# Designing a nanobody against V-type ATP synthase subunit F

The binder covers a mixed surface on subunit F of a bacterial V-type ATP synthase: a glutamate-rich helical stretch, a largely hydrophobic strand, and a helix bearing tyrosines and basic side chains. All structures and binding outcomes here are computed, not measured.

Target sequence: MARLIVITDPDTALGFRLAGVEATEVTDRGEAAERLIALLRAREAGIVIYNEEYLSAVPERNRTAMEESLTPIFFAIPVARAAPLGAPREEYLARLLRRAIGYQLKIKR

Starting nanobody: QVQLVESGGGLVRTGGSLRLSCAASGSNFNLLRFKWYRQAPGLQREWIATIGRLAKNKYASSVEGRFTGSRENEETVYLYLNNLEPEDTAVYYCEVYDKLLKESYWGQGTQVTVSS

Predicted complex (target, then binder):
């Protein structure tokens, strides 16, 4: 079965939880990178949603492997550029969640 | 499902520049890997650039240093063609791969013609 794993900052994690999706909060980028690499190597999750800021701590080789991975599929939460008051980032997160749930329900056939 | 539209081609003199664009619609933006290809008359299609979201862009040696790709947003990528030479004359294609659907999509292509 495809699992959905969310690893992100506290505020974003709250948004996922309010939508009924479990989310793991990670504030240290090094720890986040280690978790992402472990998920890449375990190849057990279906979808991993993560905070884009964590990529700065992920070596280029691993970022390339993440981009090419089909199990899990890594979904970045983009850094909010100019969205302090519920602007595009929140709308983007809602759209991202809907796509991830849709994928879990379909199980690519 | 995903529909692609390339644009920005045209006729330009040697040494000139063009900006090509590839716009995808109906897609899961985070899951799209964009690639640029070109095909000159009578030749096989040639990969020239991969526009990464997670990894850095990659380029074929034939265009590295002259062509630069960028991502405008989740649905649109660009390919900047600089210092164009007659050998760059070709139809340029954008290809995108949707990882959830495991499907590739191609646009119709945009013609680039470089005159002496």

Numbering runs sequentially along each chain rather than following an antibody scheme. Substitutions are always in the nanobody, whose binding loops are CDR1, CDR2 and CDR3. Each variant is made from the current lead, initially the starting design.

## CDR1 and its neighbouring loops

Problem: In CDR1, L31 rests on target F75. In CDR2, L54 lies against target L55, M66 and E67, while K102 in CDR3 has no stable partner. Tell me if L31Y+L54W+K102L compromises predicted binding.

Solution: Yes, predicted binding is compromised, and the complex cannot be modelled reliably. The larger rings may crowd the interface, but no single substitution can be blamed.

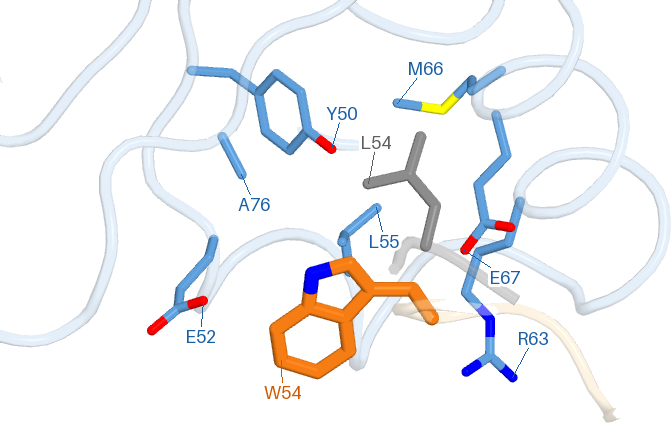
L54W near target L55, M66 and E67, with the old side chain gray, the new one orange and target residues blue. Each close-up shows one of several predicted models, with close polar atoms joined by dashes; some don't hold up in repeat predictions, and the text doesn't count them.

Problem: L31E puts an acid in place of the leucine touching target F75. Would this variant be expected to bind better or worse than the current lead?

Solution: Neither; it is predicted to bind about the same. E31 still touches F75 and forms a salt bridge with target R99, which binder D98 and L100 now also contact. The cost of taking glutamate out of water may cancel the attraction.

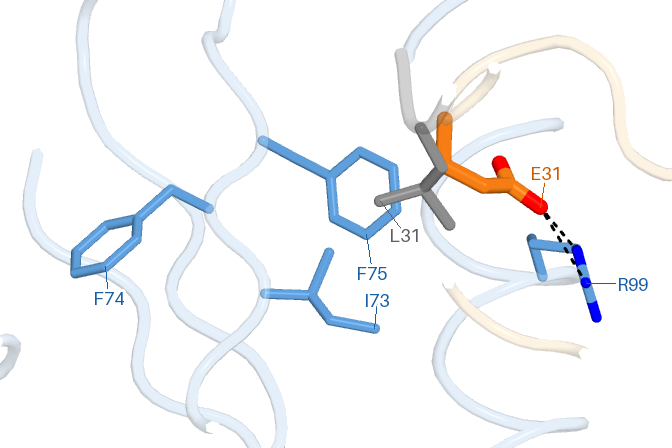
L31E beside target F75 and R99.

Problem: L32 in CDR1 has no lasting contact with the target. Is L32Y likely to strengthen binding?

Solution: Yes, binding is predicted to improve, and this becomes the current lead. Y32 only grazes target R99, while binder D98 forms a salt bridge with that arginine and L100 packs against it. Those two contacts also appeared with L31E, so they do not fully explain the gain.

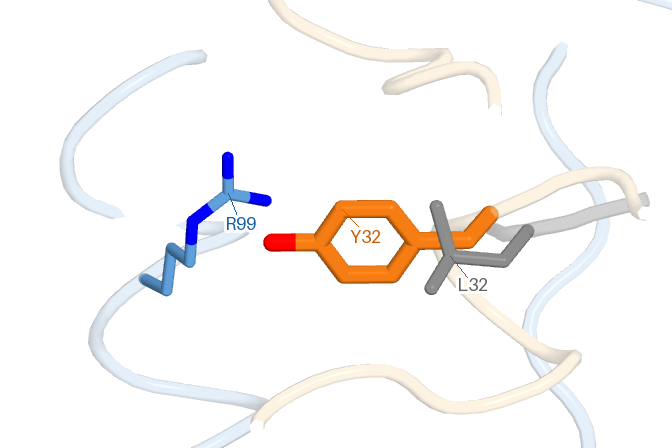
L32Y near target R99.

Problem: In CDR1, N28 now leans on target L96, and Y32 brushes target R99. Determine whether predicted binding rises after N28H+Y32E.

Solution: No, it falls. The binder shifts, H28 finds no steady partner, and E32 sits near target E67. Repulsion between these acids is a plausible cause, though H28 may contribute.

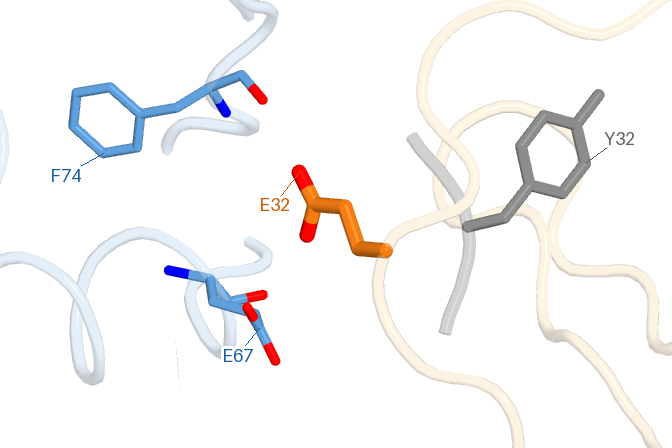
Y32E near target E67 and F74, with the old binder overlaid on the new pose.

Problem: N30 in CDR1 touches target F75 and A76 and hydrogen-bonds to the A76 backbone. L101 in CDR3 rests on target Y103. Relative to the current lead, would N30G+L101S be expected to raise or lower binding?

Solution: Neither; it would likely leave binding unchanged. Both smaller residues barely reach the target, but the binder moves so that its F29 meets target Y92, R95 and L96, perhaps making up the loss.

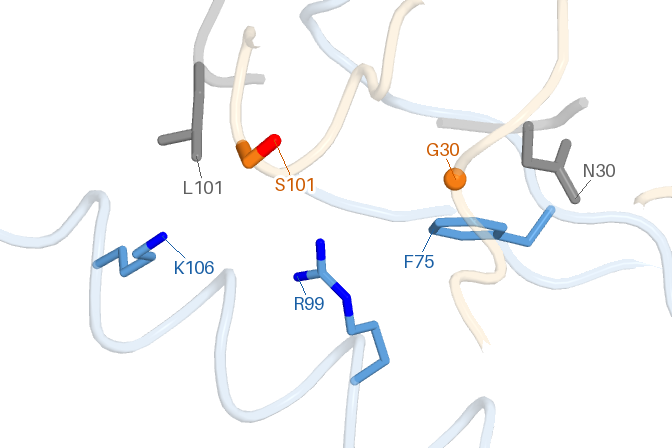
N30G+L101S near target F75, R99 and K106, with the old binder overlaid on the new pose.

## CDR2 and CDR3, on either side of the strand

Problem: In CDR2, G52 just touches target E67, and K58 forms a salt bridge with target E68. Tell me if G52H+K58T compromises predicted binding.

Solution: Yes, severely, and no dependable pose emerges. Histidine may not fit where glycine sat, and threonine cannot supply the salt bridge; either could matter.

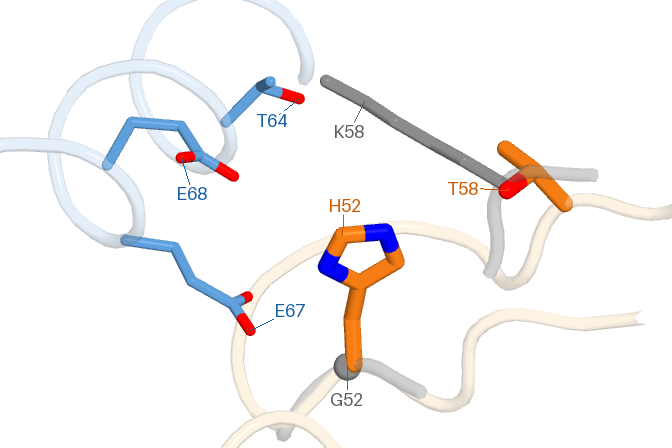
G52H+K58T near target T64, E67 and E68.

Problem: N28 contacts target L96, while L100 in CDR3 nestles against target I73, R99 and Y103. Would N28H+L100Y be expected to bind better or worse than the current lead?

Solution: Far worse, by prediction, with the binder's placement left uncertain. Tyrosine may be too bulky for the leucine's niche, although N28H also featured in an earlier setback.

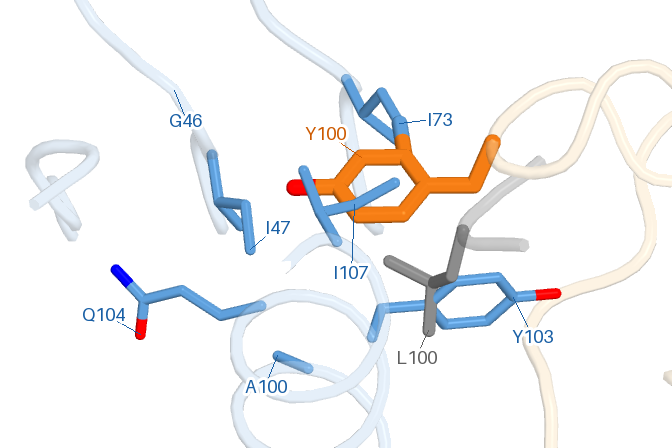
L100Y among target I47, I73 and Y103.

Problem: L100Q alone replaces that leucine, packed against target I73, R99 and Y103, with a polar residue of similar size. Is it likely to strengthen binding?

Solution: No, it probably weakens it, and the modelled pose is unreliable. Together with the tyrosine result, this suggests that the site prefers a compact nonpolar side chain.

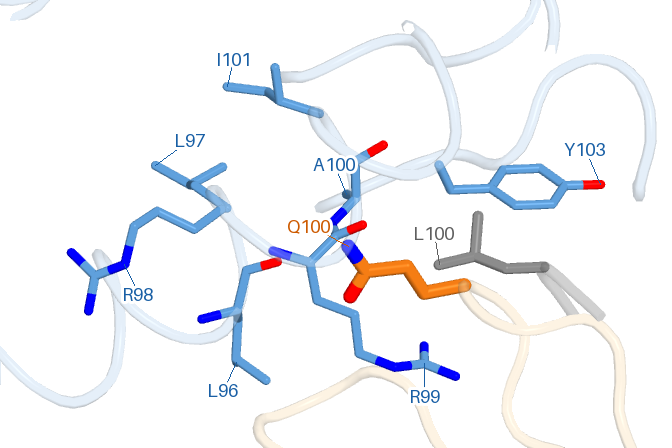
L100Q near target L96, R99 and Y103, with the variant overlaid on the earlier pose.

## Around target A76 and E67

Problem: N30G alone removes the side chain that contacts target F75 and A76. Determine whether predicted binding rises.

Solution: No, it stays flat. G30 makes no consistent contact, so the asparagine's hydrogen bond appears dispensable.

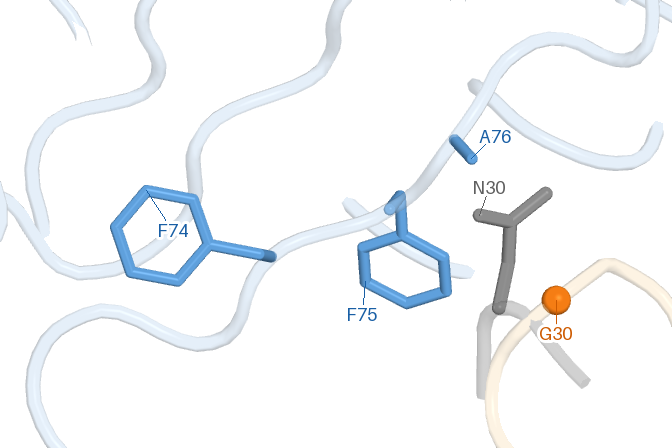
N30G beside target F74, F75 and A76.

Problem: N30 touches target F75 and A76, and L54 lies against target L55, M66 and E67. Relative to the current lead, would N30G+L54F be expected to raise or lower binding?

Solution: Raise it, most likely, and this variant becomes the current lead. The binder shifts, with F54 packing on target E52, L55 and A76. Binder F29 settles onto target Y92 and L96, and Y32 onto target F75. Since N30G alone was neutral, the ring probably drives the gain by filling its site better, though it may need G30 to do so.

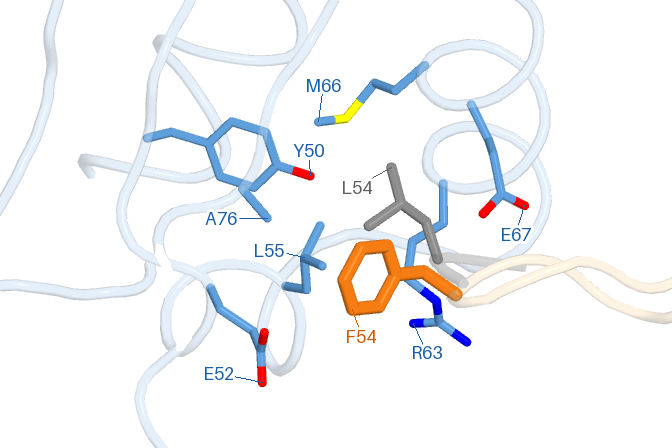
L54F among target E52, L55, M66 and A76.

Problem: A55 in CDR2 sits against target T64 and E67, and its backbone hydrogen-bonds to E67. Tell me if A55N compromises predicted binding.

Solution: Yes, greatly, leaving no trustworthy model of the complex. There is probably too little room against this helix for a larger, polar side chain.

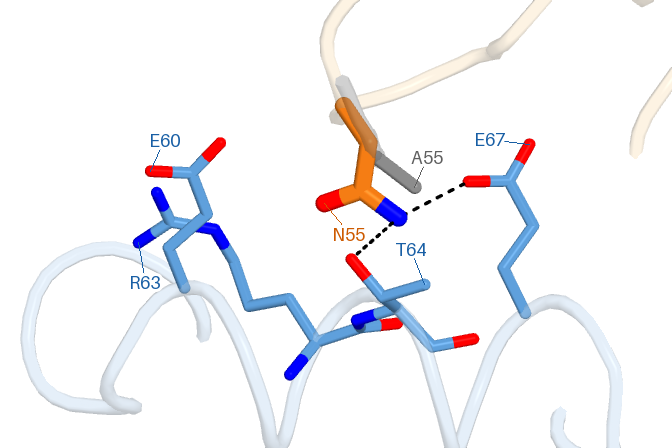
A55N facing target E60, R63, T64 and E67.

Problem: F54Y adds a hydroxyl to the ring lying on target E52, L55 and A76. Would this variant be expected to bind better or worse than the current lead?

Solution: Neither; the prediction is about the same. Y54 keeps the packing and hydrogen-bonds to target E52, a bond that may merely replace one with water.

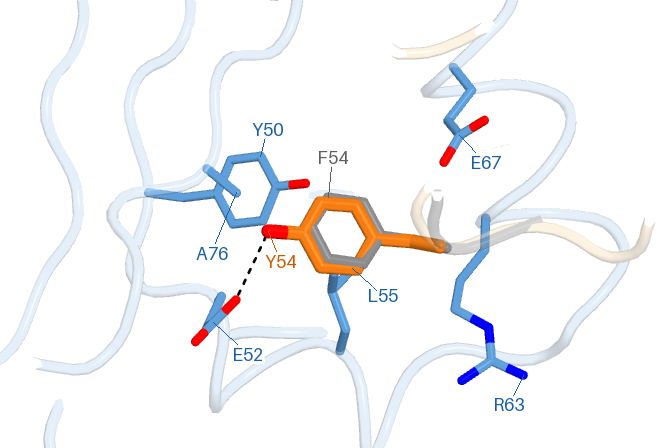
F54Y near target E52, L55 and A76.

Problem: Y32 now packs against target E67 and F75 and hydrogen-bonds to the target A76 backbone. G52 skims E67. Is Y32W+G52S likely to strengthen binding?

Solution: No, it probably weakens it greatly. S52 hydrogen-bonds to E67, but W32 loses its hold on the target, and binder R33 loses its salt bridge to E67. Either a poorly fitting tryptophan or crowding at position 52 could be responsible.

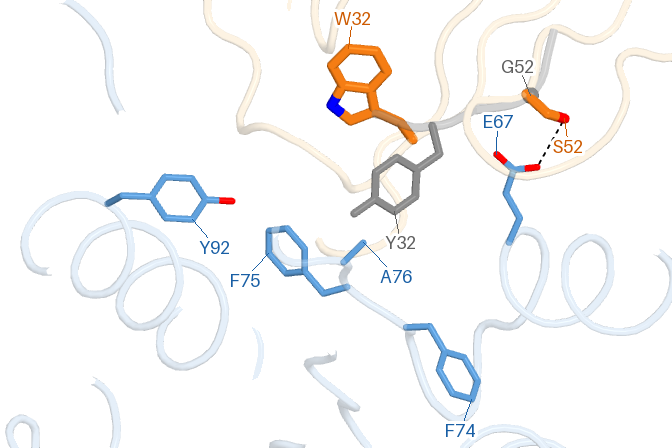
Y32W+G52S near target E67, F75 and A76.

## CDR3 and the charged contacts

Problem: In CDR3, L101 lightly touches target R99 and K106, and K102 grazes target Y103. Determine whether predicted binding rises after L101S+K102R.

Solution: No, it stays level. S101 has no steady contact, while R102 hydrogen-bonds to Y103. A small loss and a small gain may offset each other.

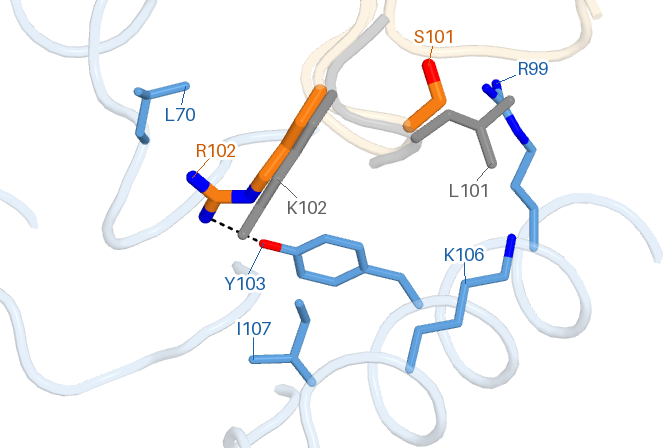
L101S+K102R near target L70, Y103 and K106.

Problem: R33 in CDR1 forms salt bridges with target E67 and E68. A55 rests on target T64 and E67, and L100 on target F75, R99 and Y103. Relative to the current lead, would R33K+A55E+L100Q be expected to raise or lower binding?

Solution: Lower it, most likely. The binder shifts, K33 fails to keep the salt bridges, E55 approaches the like charge of target E68, and Q100 rests on target I73. Each substitution could contribute, and L100Q was already unfavourable alone.

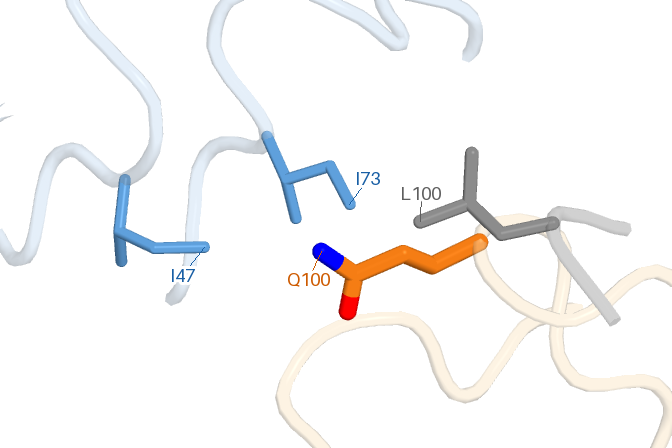
L100Q near target I47 and I73, with the old binder overlaid on the new pose.

Problem: N28 now has no steady partner, and K102 grazes target Y103. K99 in CDR3 lies along target L70 and I73 and hydrogen-bonds to the backbone of target E67 and S69. Tell me if N28T+K99R+K102R compromises predicted binding.

Solution: It doesn't; predicted binding strengthens, making this the current lead. T28 stays clear of the target. Binder R99 keeps the packing and hydrogen-bonds to the target F74 backbone, while R102 bonds to target Y103 and the backbone of target L70. Arginine's reach and extra hydrogen-bond donors may explain the gain, but the substitutions' shares cannot be separated.

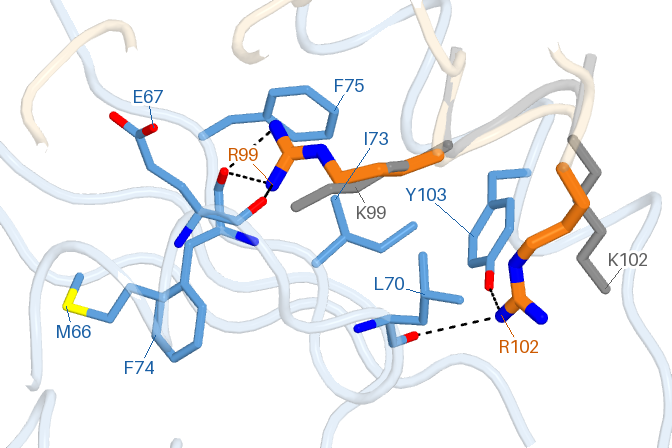
K99R+K102R near target L70, I73, F74 and Y103.

## The whole interface

The best design carries N28T+N30G+L32Y+L54F+K99R+K102R. Its interface is confidently modelled, and it is predicted to bind far better than the starting nanobody.

Final sequence: QVQLVESGGGLVRTGGSLRLSCAASGSTFGLYRFKWYRQAPGLQREWIATIGRFAKNKYASSVEGRFTGSRENEETVYLYLNNLEPEDTAVYYCEVYDRLLRESYWGQGTQVTVSS

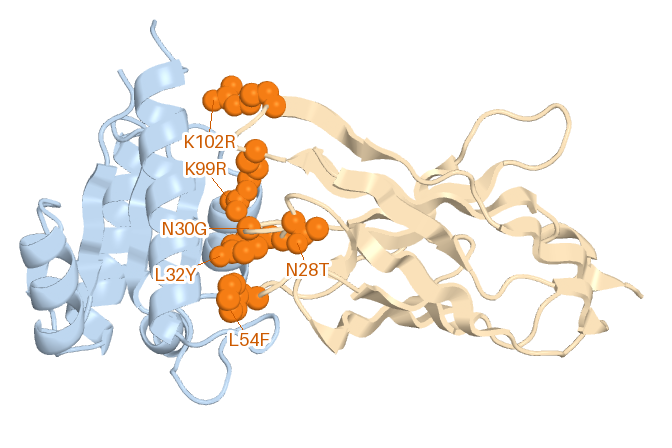
The final complex, with the target pale blue, the binder pale orange and side chains that differ from the start as orange spheres.

The predictions favour aromatic and nonpolar side chains over the target's hydrophobic patches. Binder F29 and Y32 cover target F75, with F29 extending to Y92 and L96. Phenylalanine or tyrosine at binder position 54 suits the site by target L55 and A76, and leucine at 100 suits the one between target I73 and Y103.

Around this core, the preferred design has arginine at binder position 33 for target E67 and E68, and aspartate at 98 for target R99. Arginines at binder positions 99 and 102 reach the target's backbone near L70 and F74. Binder positions 30, 31 and 101 appear more forgiving.

The predictions argue against glutamine at binder position 100 and asparagine at 55. Less certainly, since these came with other substitutions, they discourage replacing binder G52, putting tryptophan at 32 or 54 or tyrosine at 100, and bringing acids close to target E67 and E68.